# Swapping antibody side chains against a hemerythrin-like protein

The binder covers a mostly helical surface where acidic side chains lie among aromatic and aliphatic ones. This surface belongs to a hemerythrin-like domain-containing protein from Candidatus Falkowbacteria, and the binder is an antibody Fv. Every structure and outcome here is a computed prediction, not a measurement.

Target sequence: MPLLEWKDDYSVGVEEFDRQHKKMFGLINGLHDKMREKIMDKNDLEKLLAELSAYAEEHLKTEEKYFALYDYPQKEAHAKTHDTYREKIRDFMAAEQDHFASFEIMDFLEDWWLGHVITMDKAYEPFFKEKIKP

Starting design: VH: EVQLVESGGGLVQPGGSLRLSCAASGFTDDFYMMHWVRQAPGKGLEWVAGIYPQSGYTYYADSVKGRFTISADTSKNTAYLQMNSLRAEDTAVYYCARKQYDGTRAREYWGQGTLVTVSS VL: DIQMTQSPSSLSASVGDRVTITCRASQDDGYRFAWYQQKPGKAPKLLISWAIFLQSGVPSRFSGSGSGTDFTLTISSLQPEDFATYYCQQRDSSSWTFGQGTKVEIK

Predicted complex (target, then binder):
Amino acid sequence: MPLLEWKDDYSVGVEEFDRQHKKMFGLINGLHDKMREKIMDKNDLEKLLAELSAYAEEHLKTEEKYFALYDYPQKEAHAKTHDTYREKIRDFMAAEQDHFASFEIMDFLEDWWLGHVITMDKAYEPFFKEKIKP
Amino acid sequence: EVQLVESGGGLVQPGGSLRLSCAASGFTDDFYMMHWVRQAPGKGLEWVAGIYPQSGYTYYADSVKGRFTISADTSKNTAYLQMNSLRAEDTAVYYCARKQYDGTRAREYWGQGTLVTVSS
Amino acid sequence: DIQMTQSPSSLSASVGDRVTITCRASQDDGYRFAWYQQKPGKAPKLLISWAIFLQSGVPSRFSGSGSGTDFTLTISSLQPEDFATYYCQQRDSSSWTFGQGTKVEIK
């Protein structure tokens, strides 16, 4: 059973963003699967976090670009939550010194990504649903 | 100093209503999910409800769904539990609990609880 | 919903004894599994998260093990301050489920 199971009501009505959110869940679930086997070593954690961080930043920038392009009314409040995420990831990367760091990072990733998708991203569905074309 | 303080407990008749508060102080940014957990006298712990305070997204235990409503006011750093159609089995100490990150370390904080007595 | 079955409901042991408490989840919904300690009149205290991850400030005599649906809390050398009720807990992204508790009496 994956940690983050995608459900249809998580959709934000924009196919590109839904695809990106599903991939984010997949990357987080991949990290979680490694933890189910054993405590992940530092090299595995760093590699998975780098892959996850690169994709996450690409996704967050894509949303912020669309917020600016379409003048999404809550763009500043939404982007601030992205900056909070970025700050936390920098903190985790700076402090990654022992193999138990993976448990702390997993708590944060699950908390932030699910909560962000079902709250902040879901909130933009009525605005973007008909504005962004495939 | 990080602190959670529950209030609003008291004696209420079956079928009555009561509103609990969980006031948070010393917490930094980023509201994480806040939880209510109750414990009937001499019994174990029972999770009741949870909320993401910033968005208002909520979850409920089956035992309270439709009767209890969890909410939050982020400007006051306070979560609420509105309890309606109260029953004798709702008698319990009600705790709130919440996580905070200090750097990269998560800590879980609990209040001291507030007693709700539902008595006919 | 997940059901958590703890065993035993209570136990008595002497200082220095090795104590084990077991918990079985009705289904494997991930392994966000925790152990809590609660002393009379106090709020619960998180001891172990992710089945094995000891929380800061918790003595090393506490350890967790298990996976899937079967989990164990071990106290390697029971101390007088370990008199308490212990709860297992499983959580998914939306809810928490506690076991019924195990009361540990020190004799």
């Amino acid at each position: 059973m994956p940690l983050l199971e995608w459900k249809d009501d998580y959709s934000v009505g924009v196919e590109e963003f839904d695809r990106q959110h599903k991939k984010m869940f997949g990357l987080i679930n991949g990290l979680h699967d490694k933890m189910r086997e054993k405590i992940m070593d530092k090299n595995d954690l760093e590699k998975l976090l780098a892959e996850l961080s690169a994709y996450a930043e690409e996704h967050l920038k894509t949303e912020e670009k669309y917020f600016a392009l379409y003048d999404y009314p809550q763009k500043e409040a939404h982007a601030k939550t992205h900056d909070t995420y970025r700050e936390k990831i920098r903190d985790f990367m700076a402090a990654e010194q022992d193999h138990f760091a993976s448990f702390e990072i997993m708590d944060f990733l699950e908390d932030w990504w699910l909560g962000h998708v079902i709250t902040m991203d879901k909130a933009y569905e009525p605005f973007f649903k008909e504005k962004i074309k495939p | 100093e990080v602190q959670l303080v529950e209030s609003g407990g008291g004696l209420v008749q079956p079928g009555g209503s009561l509103r609990l508060s969980c006031a948070a102080s010393g917490f930094t940014d980023d509201f994480y999910m806040m939880h209510w957990v109750r414990q009937a006298p001499g019994k174990g712990l029972e999770w009741v409800a949870g909320i993401y305070p910033q968005s208002g997204y909520t979850y409920y235990a089956d035992s309270v769904k439709g009767r209890f409503t969890i909410s939050a006011d982020t400007s006051k750093n306070t979560a609420y539990l509105q309890m309606n159609s109260l029953r004798a089995e709702d008698t319990a100490v009600y705790y709130c609990a919440r996580k905070q990150y200090d750097g990269t370390r998560a800590r879980e904080y609990w209040g001291q609880g507030t007693l709700v007595t539902v008595s006919s | 919903d997940i059901q958590m079955t703890q065993s035993p409901s209570s136990l008595s042991a002497s200082v220095g004894d090795r104590v084990t408490i077991t918990c079985r989840a009705s289904q494997d919904d991930g392994y966000r599994f925790a152990w809590y300690q609660q002393k009379p009149g106090k709020a619960p205290k998180l001891l172990i998260s992710w089945a094995i991850f000891l929380q800061s400030g918790v003595p090393s005599r506490f350890s967790g093990s298990g996976s899937g649906t079967d989990f164990t809390l071990t106290i390697s050398s029971l101390q007088p301050e370990d008199f308490a009720t212990y709860y297992c807990q499983q959580r998914d992204s939306s809810s928490w489920t506690f076991g019924q508790g195990t009361k540990v009496e020190i004799k």

Numbering runs sequentially along each chain. Binder residues are marked heavy or light, and all others are the target's.

## 1. Heavy Y52I+Y101E+R105Y and light G30S

Problem: What happens when these swaps enter the starting design together?

Solution: The variant ranks far lower and is dropped. Originally, heavy Y52 lies against G115 and I118, heavy Y101 against D107 and F108, and heavy R105 pairs with E104, while light G30 grazes H32 and R36. Afterwards no reliable pose emerges. A glutamate near D107 may be repelled, but no single swap can be blamed.

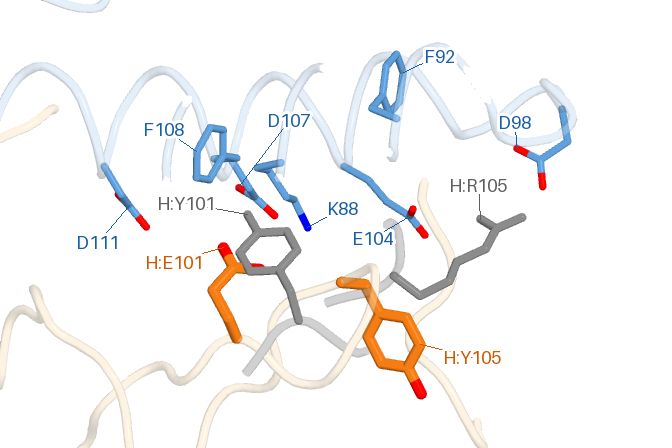
Heavy Y101E+R105Y near E104, D107 and F108, with old side chains gray, new ones orange and target residues blue. Throughout, dashed lines are the polar contacts of just the one model drawn; some don't hold up in repeat predictions, and the text doesn't count them.

## 2. Heavy A106K

Problem: How does lysine fare in place of this CDR-H3 alanine?

Solution: It ranks higher, giving a new best design so far. The alanine has no lasting target contact, whereas the lysine rests against D107 and forms a salt bridge with it. A long, positive side chain probably suits this acidic stretch.

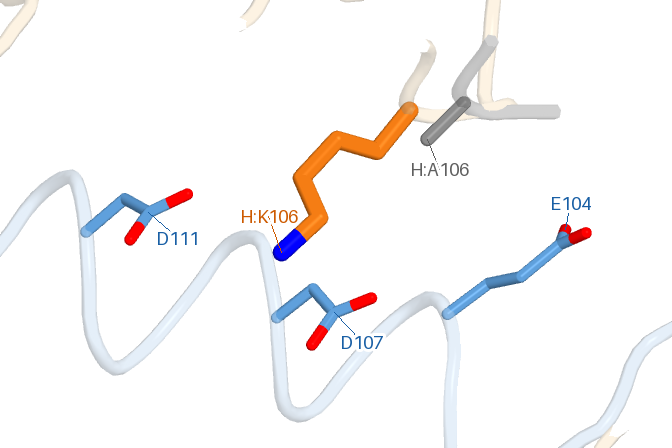
Heavy A106K with E104, D107 and D111.

## 3. Light G30W

Problem: What does tryptophan do at this CDR-L1 glycine?

Solution: The variant ranks far lower and is discarded. The glycine brushes M1, H32 and R36, but the tryptophan lies against F103 instead. Neighboring contacts rearrange, and light R32 loses its salt bridge to D107. The bulky ring seems to force a different fit.

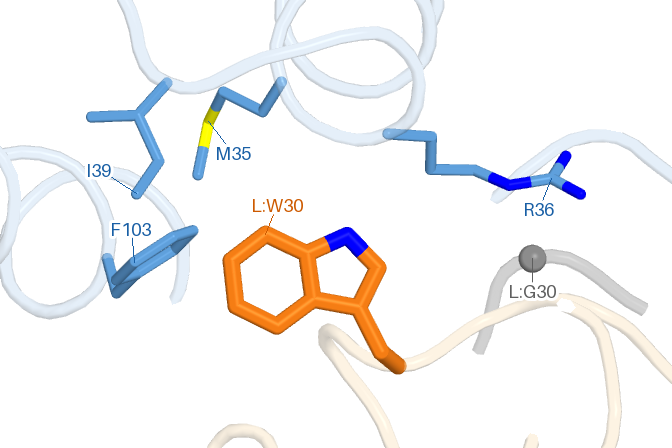
Light G30W with R36 and F103, the old binder laid onto the new pose.

## 4. Heavy F31Y

Problem: What follows from adding a hydroxyl to this CDR-H1 ring?

Solution: The design ranks lower, so phenylalanine stays for now. It contacts T81, W112 and M120. Tyrosine keeps W112 and M120, adds G115 and hydrogen-bonds to H116, but leaves T81, while heavy Y52 loses T119. Those losses may outweigh the new bond in this setting.

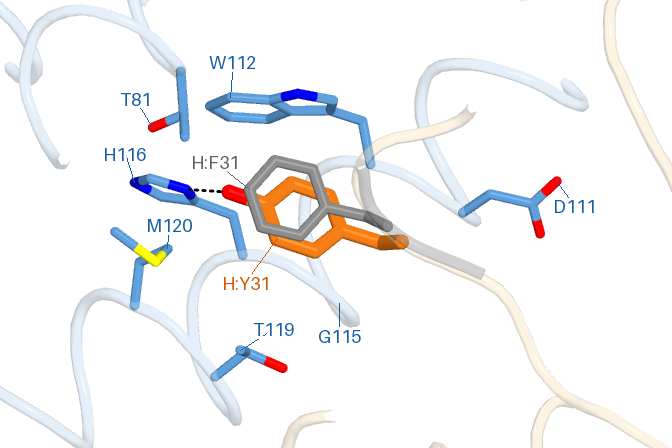
Heavy F31Y with T81, W112, H116 and M120.

## 5. Light S93Y

Problem: How does tyrosine compare with serine in CDR-L3?

Solution: Made alone, the swap ranks far lower and is not kept. The serine only skims Y10 and L114. The tyrosine variant has no dependable pose, so contacts cannot explain the drop.

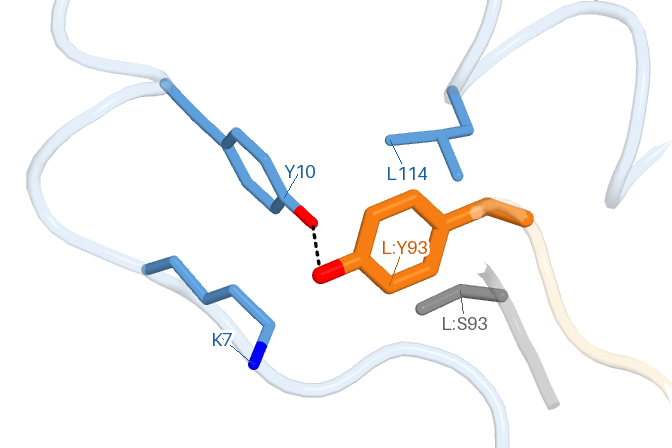
Light S93Y with K7, Y10 and L114.

## 6. Light D28E

Problem: What comes of lengthening this CDR-L1 acid?

Solution: The variant ranks far lower and is set aside. Aspartate forms a salt bridge with R36, while the glutamate version cannot be placed with confidence. The charge is unchanged, which suggests that reach or loop shape matters.

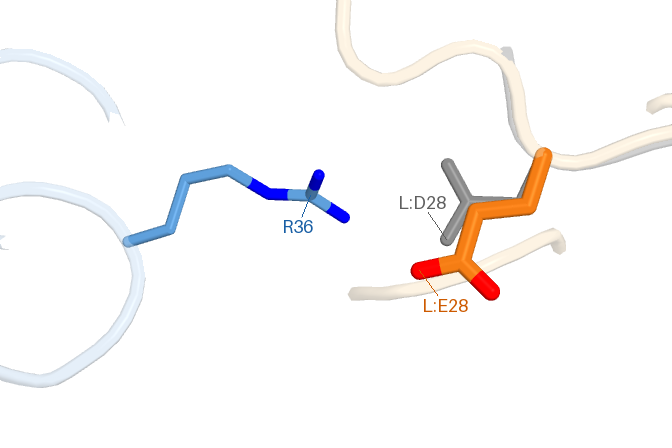
Light D28E with R36, the variant laid onto the earlier design's pose.

## 7. Light F53H

Problem: How does a polar ring fare in CDR-L2?

Solution: It ranks about level with the best design so far, which stands. Phenylalanine touches F103 and E104, and histidine keeps only F103. Either ring apparently serves at this spot.

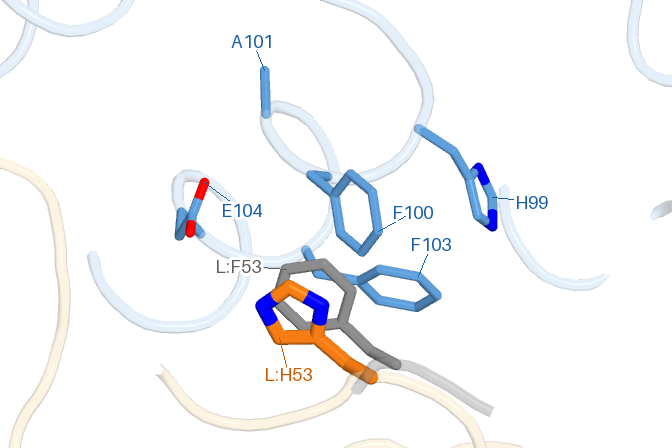
Light F53H with F103 and E104.

## 8. Heavy S55D

Problem: What does a negative charge do here in CDR-H2?

Solution: The variant ranks far lower, and serine remains. Both side chains sit against T119, so the contacts leave the result unexplained. One possibility is the cost of stripping water from a carboxylate near the nonpolar I118 and M120.

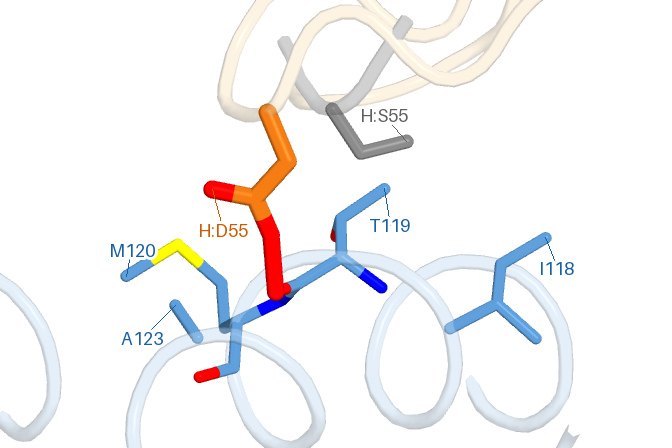
Heavy S55D with I118, T119 and M120.

## 9. Heavy K99R and light D29I+G30L+S93Y

Problem: How do these changes to CDR-H3, CDR-L1 and CDR-L3 combine?

Solution: Together they rank far lower, and none is carried forward. Beforehand, heavy K99 pairs with D111, light D29 touches M1, and light G30 and S93 make only glancing contact. No trustworthy pose results. Leucine may crowd the glycine site, as tryptophan seems to, but its effect is not isolated.

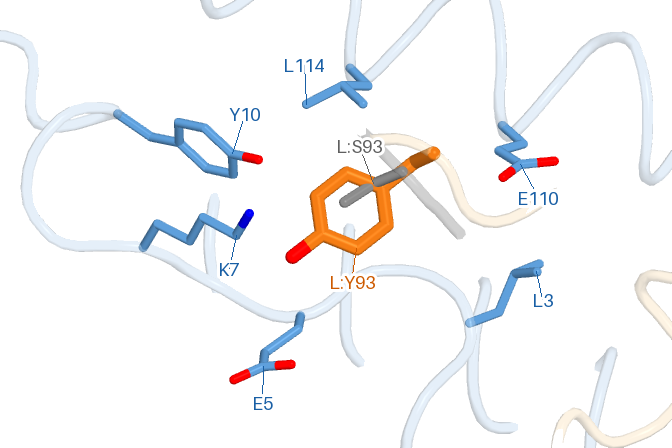
Light S93Y with Y10, E110 and L114, the variant laid onto the earlier design's pose.

## 10. Heavy F31L

Problem: What if an aliphatic side chain replaces this ring?

Solution: Leucine ranks far lower and is rejected. Of the phenylalanine's partners, it keeps M120 but loses T81 and W112. Light D29 also leaves M1. A broad aromatic face is probably needed to reach W112.

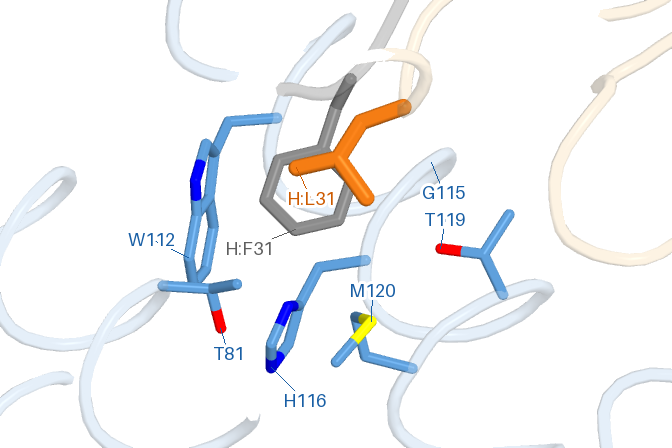
Heavy F31L with T81, W112 and M120.

## 11. Heavy F31Y and light Y31D+F53H+S93Y

Problem: What happens when light Y31D joins swaps already tried singly?

Solution: This variant ranks higher and becomes the best design so far. Light Y31 scarcely reaches P2, whereas the aspartate forms a salt bridge with R36. Light Y93, unlike serine, lies against E110 and L114 and hydrogen-bonds to D111 and the nearby backbone. Light H53 stays on F103 and hydrogen-bonds to E104, and heavy Y31 again bonds to H116.

Elsewhere, the light G30 backbone gains a hydrogen bond to H32, while heavy R105 loses its salt bridge to E104. None of the repeated swaps helps alone, so their effects appear to depend on context. Light Y31D is never tested alone and cannot take sole credit.

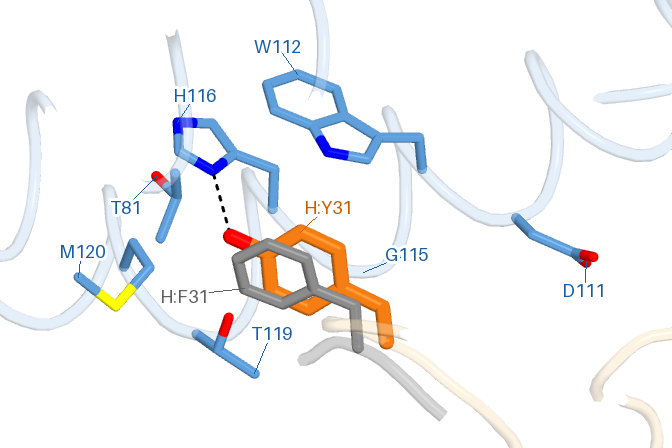
Heavy F31Y with W112, G115, H116 and M120.

## 12. Heavy D30S and light D29Q+G30A+D31L

Problem: What results from making these first-loop swaps, which remove negative charge?

Solution: The combination ranks lower and is not adopted. Heavy S30 loses the aspartate's contact with T84, and light Q29 loses a faint one with M1. Light A30 keeps the backbone bond to H32 and touches R36. Light L31 also touches R36 but cannot form the aspartate's salt bridge, a plausible cost, though the swaps cannot be separated.

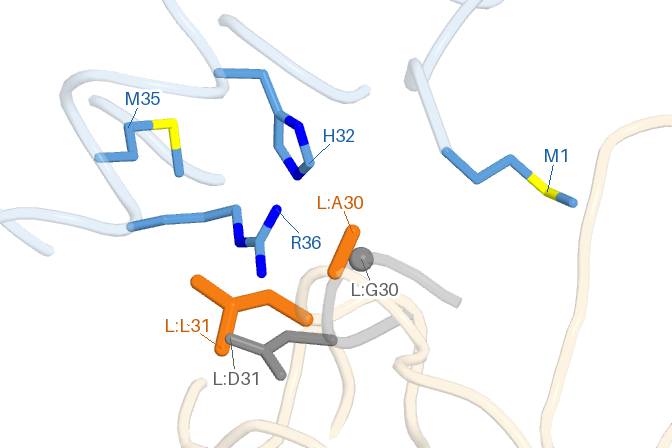
Light G30A+D31L with H32 and R36.

## 13. Heavy Q54S+S55Y+Y101S and light I52W

Problem: How does the design respond to this mix of larger and smaller side chains?

Solution: It ranks far lower, leaving the best design so far unchanged. Before the swaps, heavy Q54 touches T119, heavy S55 touches I118 and light I52 touches F103. Heavy Y101 lies along D107 and F108, hydrogen-bonding to their backbone and to D111. The variant finds no convincing pose. Losing that tyrosine is a likely contributor, but other explanations remain open.

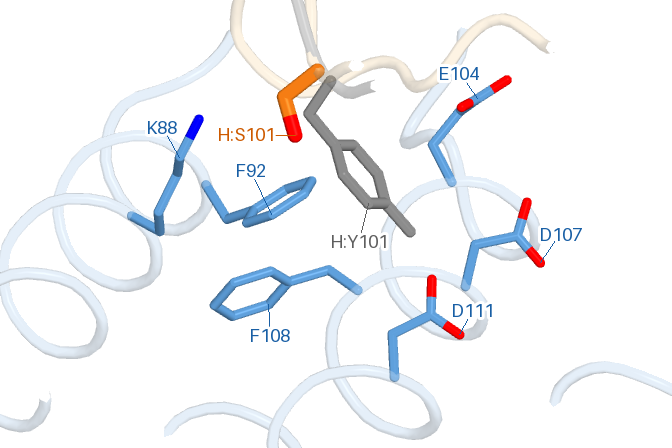
Heavy Y101S with D107, F108 and D111.

## 14. Heavy K99S

Problem: What does serine do in place of this CDR-H3 lysine?

Solution: The variant ranks higher and takes over as the best design so far. The lysine's salt bridge to D111 disappears, and serine makes no stable target contact. Heavy K106 also loses its bridge to D107, and heavy Y57 a hydrogen bond to D9. These losses do not explain the gain. Heavy K106 pairs with D111 in this design, so a second lysine nearby may be unnecessary.

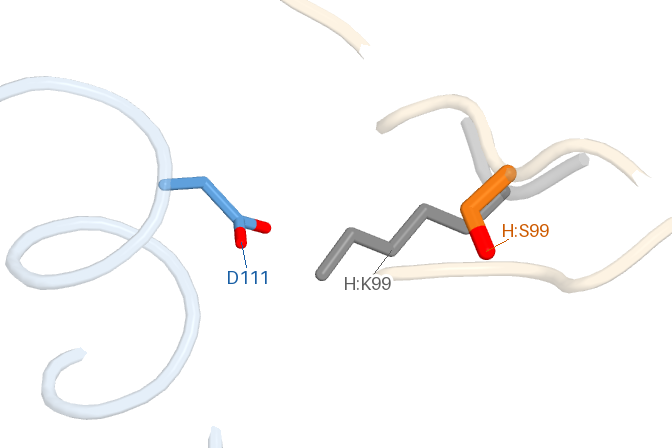
Heavy K99S with D111.

## 15. Heavy Q54G

Problem: What comes of removing this CDR-H2 side chain?

Solution: The design ranks about the same, and glutamine is retained. Glutamine rests on T119, which glycine hardly reaches. Heavy Y31 loses H116, while heavy Y32 gains contact with D111. The glutamine seems to contribute little overall.

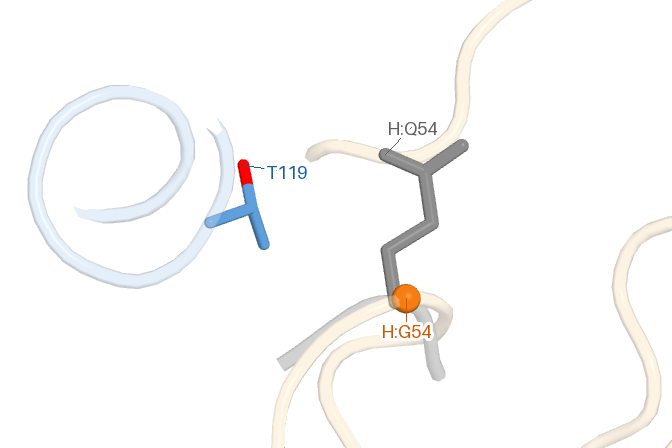
Heavy Q54G with T119.

## What this target wants from a binder

The best design overall is variant 14, which ranks far higher than the start and has a confidently predicted interface. It carries heavy F31Y+K99S+A106K and light Y31D+F53H+S93Y.

Final design: VH: EVQLVESGGGLVQPGGSLRLSCAASGFTDDYYMMHWVRQAPGKGLEWVAGIYPQSGYTYYADSVKGRFTISADTSKNTAYLQMNSLRAEDTAVYYCARSQYDGTRKREYWGQGTLVTVSS VL: DIQMTQSPSSLSASVGDRVTITCRASQDDGDRFAWYQQKPGKAPKLLISWAIHLQSGVPSRFSGSGSGTDFTLTISSLQPEDFATYYCQQRDYSSWTFGQGTKVEIK

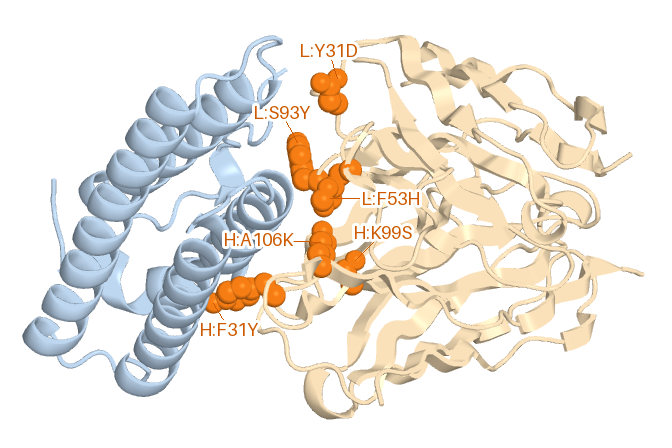
The final complex, with the target pale blue, the binder pale orange and side chains that differ from the start as orange spheres.

The predictions favor aromatic rings over the helical surface: heavy Y31 on W112 and M120, heavy Y101 along D107, F108 and D111, and light Y93 on K7 and L114. Heavy Y52 and Y57 cover I118, while light W50, I52 and H53 gather around F103, although several of these are never tested alone. The tyrosines at heavy 31 and light 93 are favored only within the combination that introduces them.

Well-placed opposite charges complete the modelled interface. Heavy K106 meets the acidic D107 and D111, light R32 pairs with E110, and aspartates at light 28 and 31 face R36. At heavy 99, a small serine is preferred to lysine in the final setting.

The predictions argue against bulk at light 30, glutamate at light 28, aspartate at heavy 55 and leucine at heavy 31. Replacing heavy Y101 also looks risky, though that evidence comes only from combined swaps.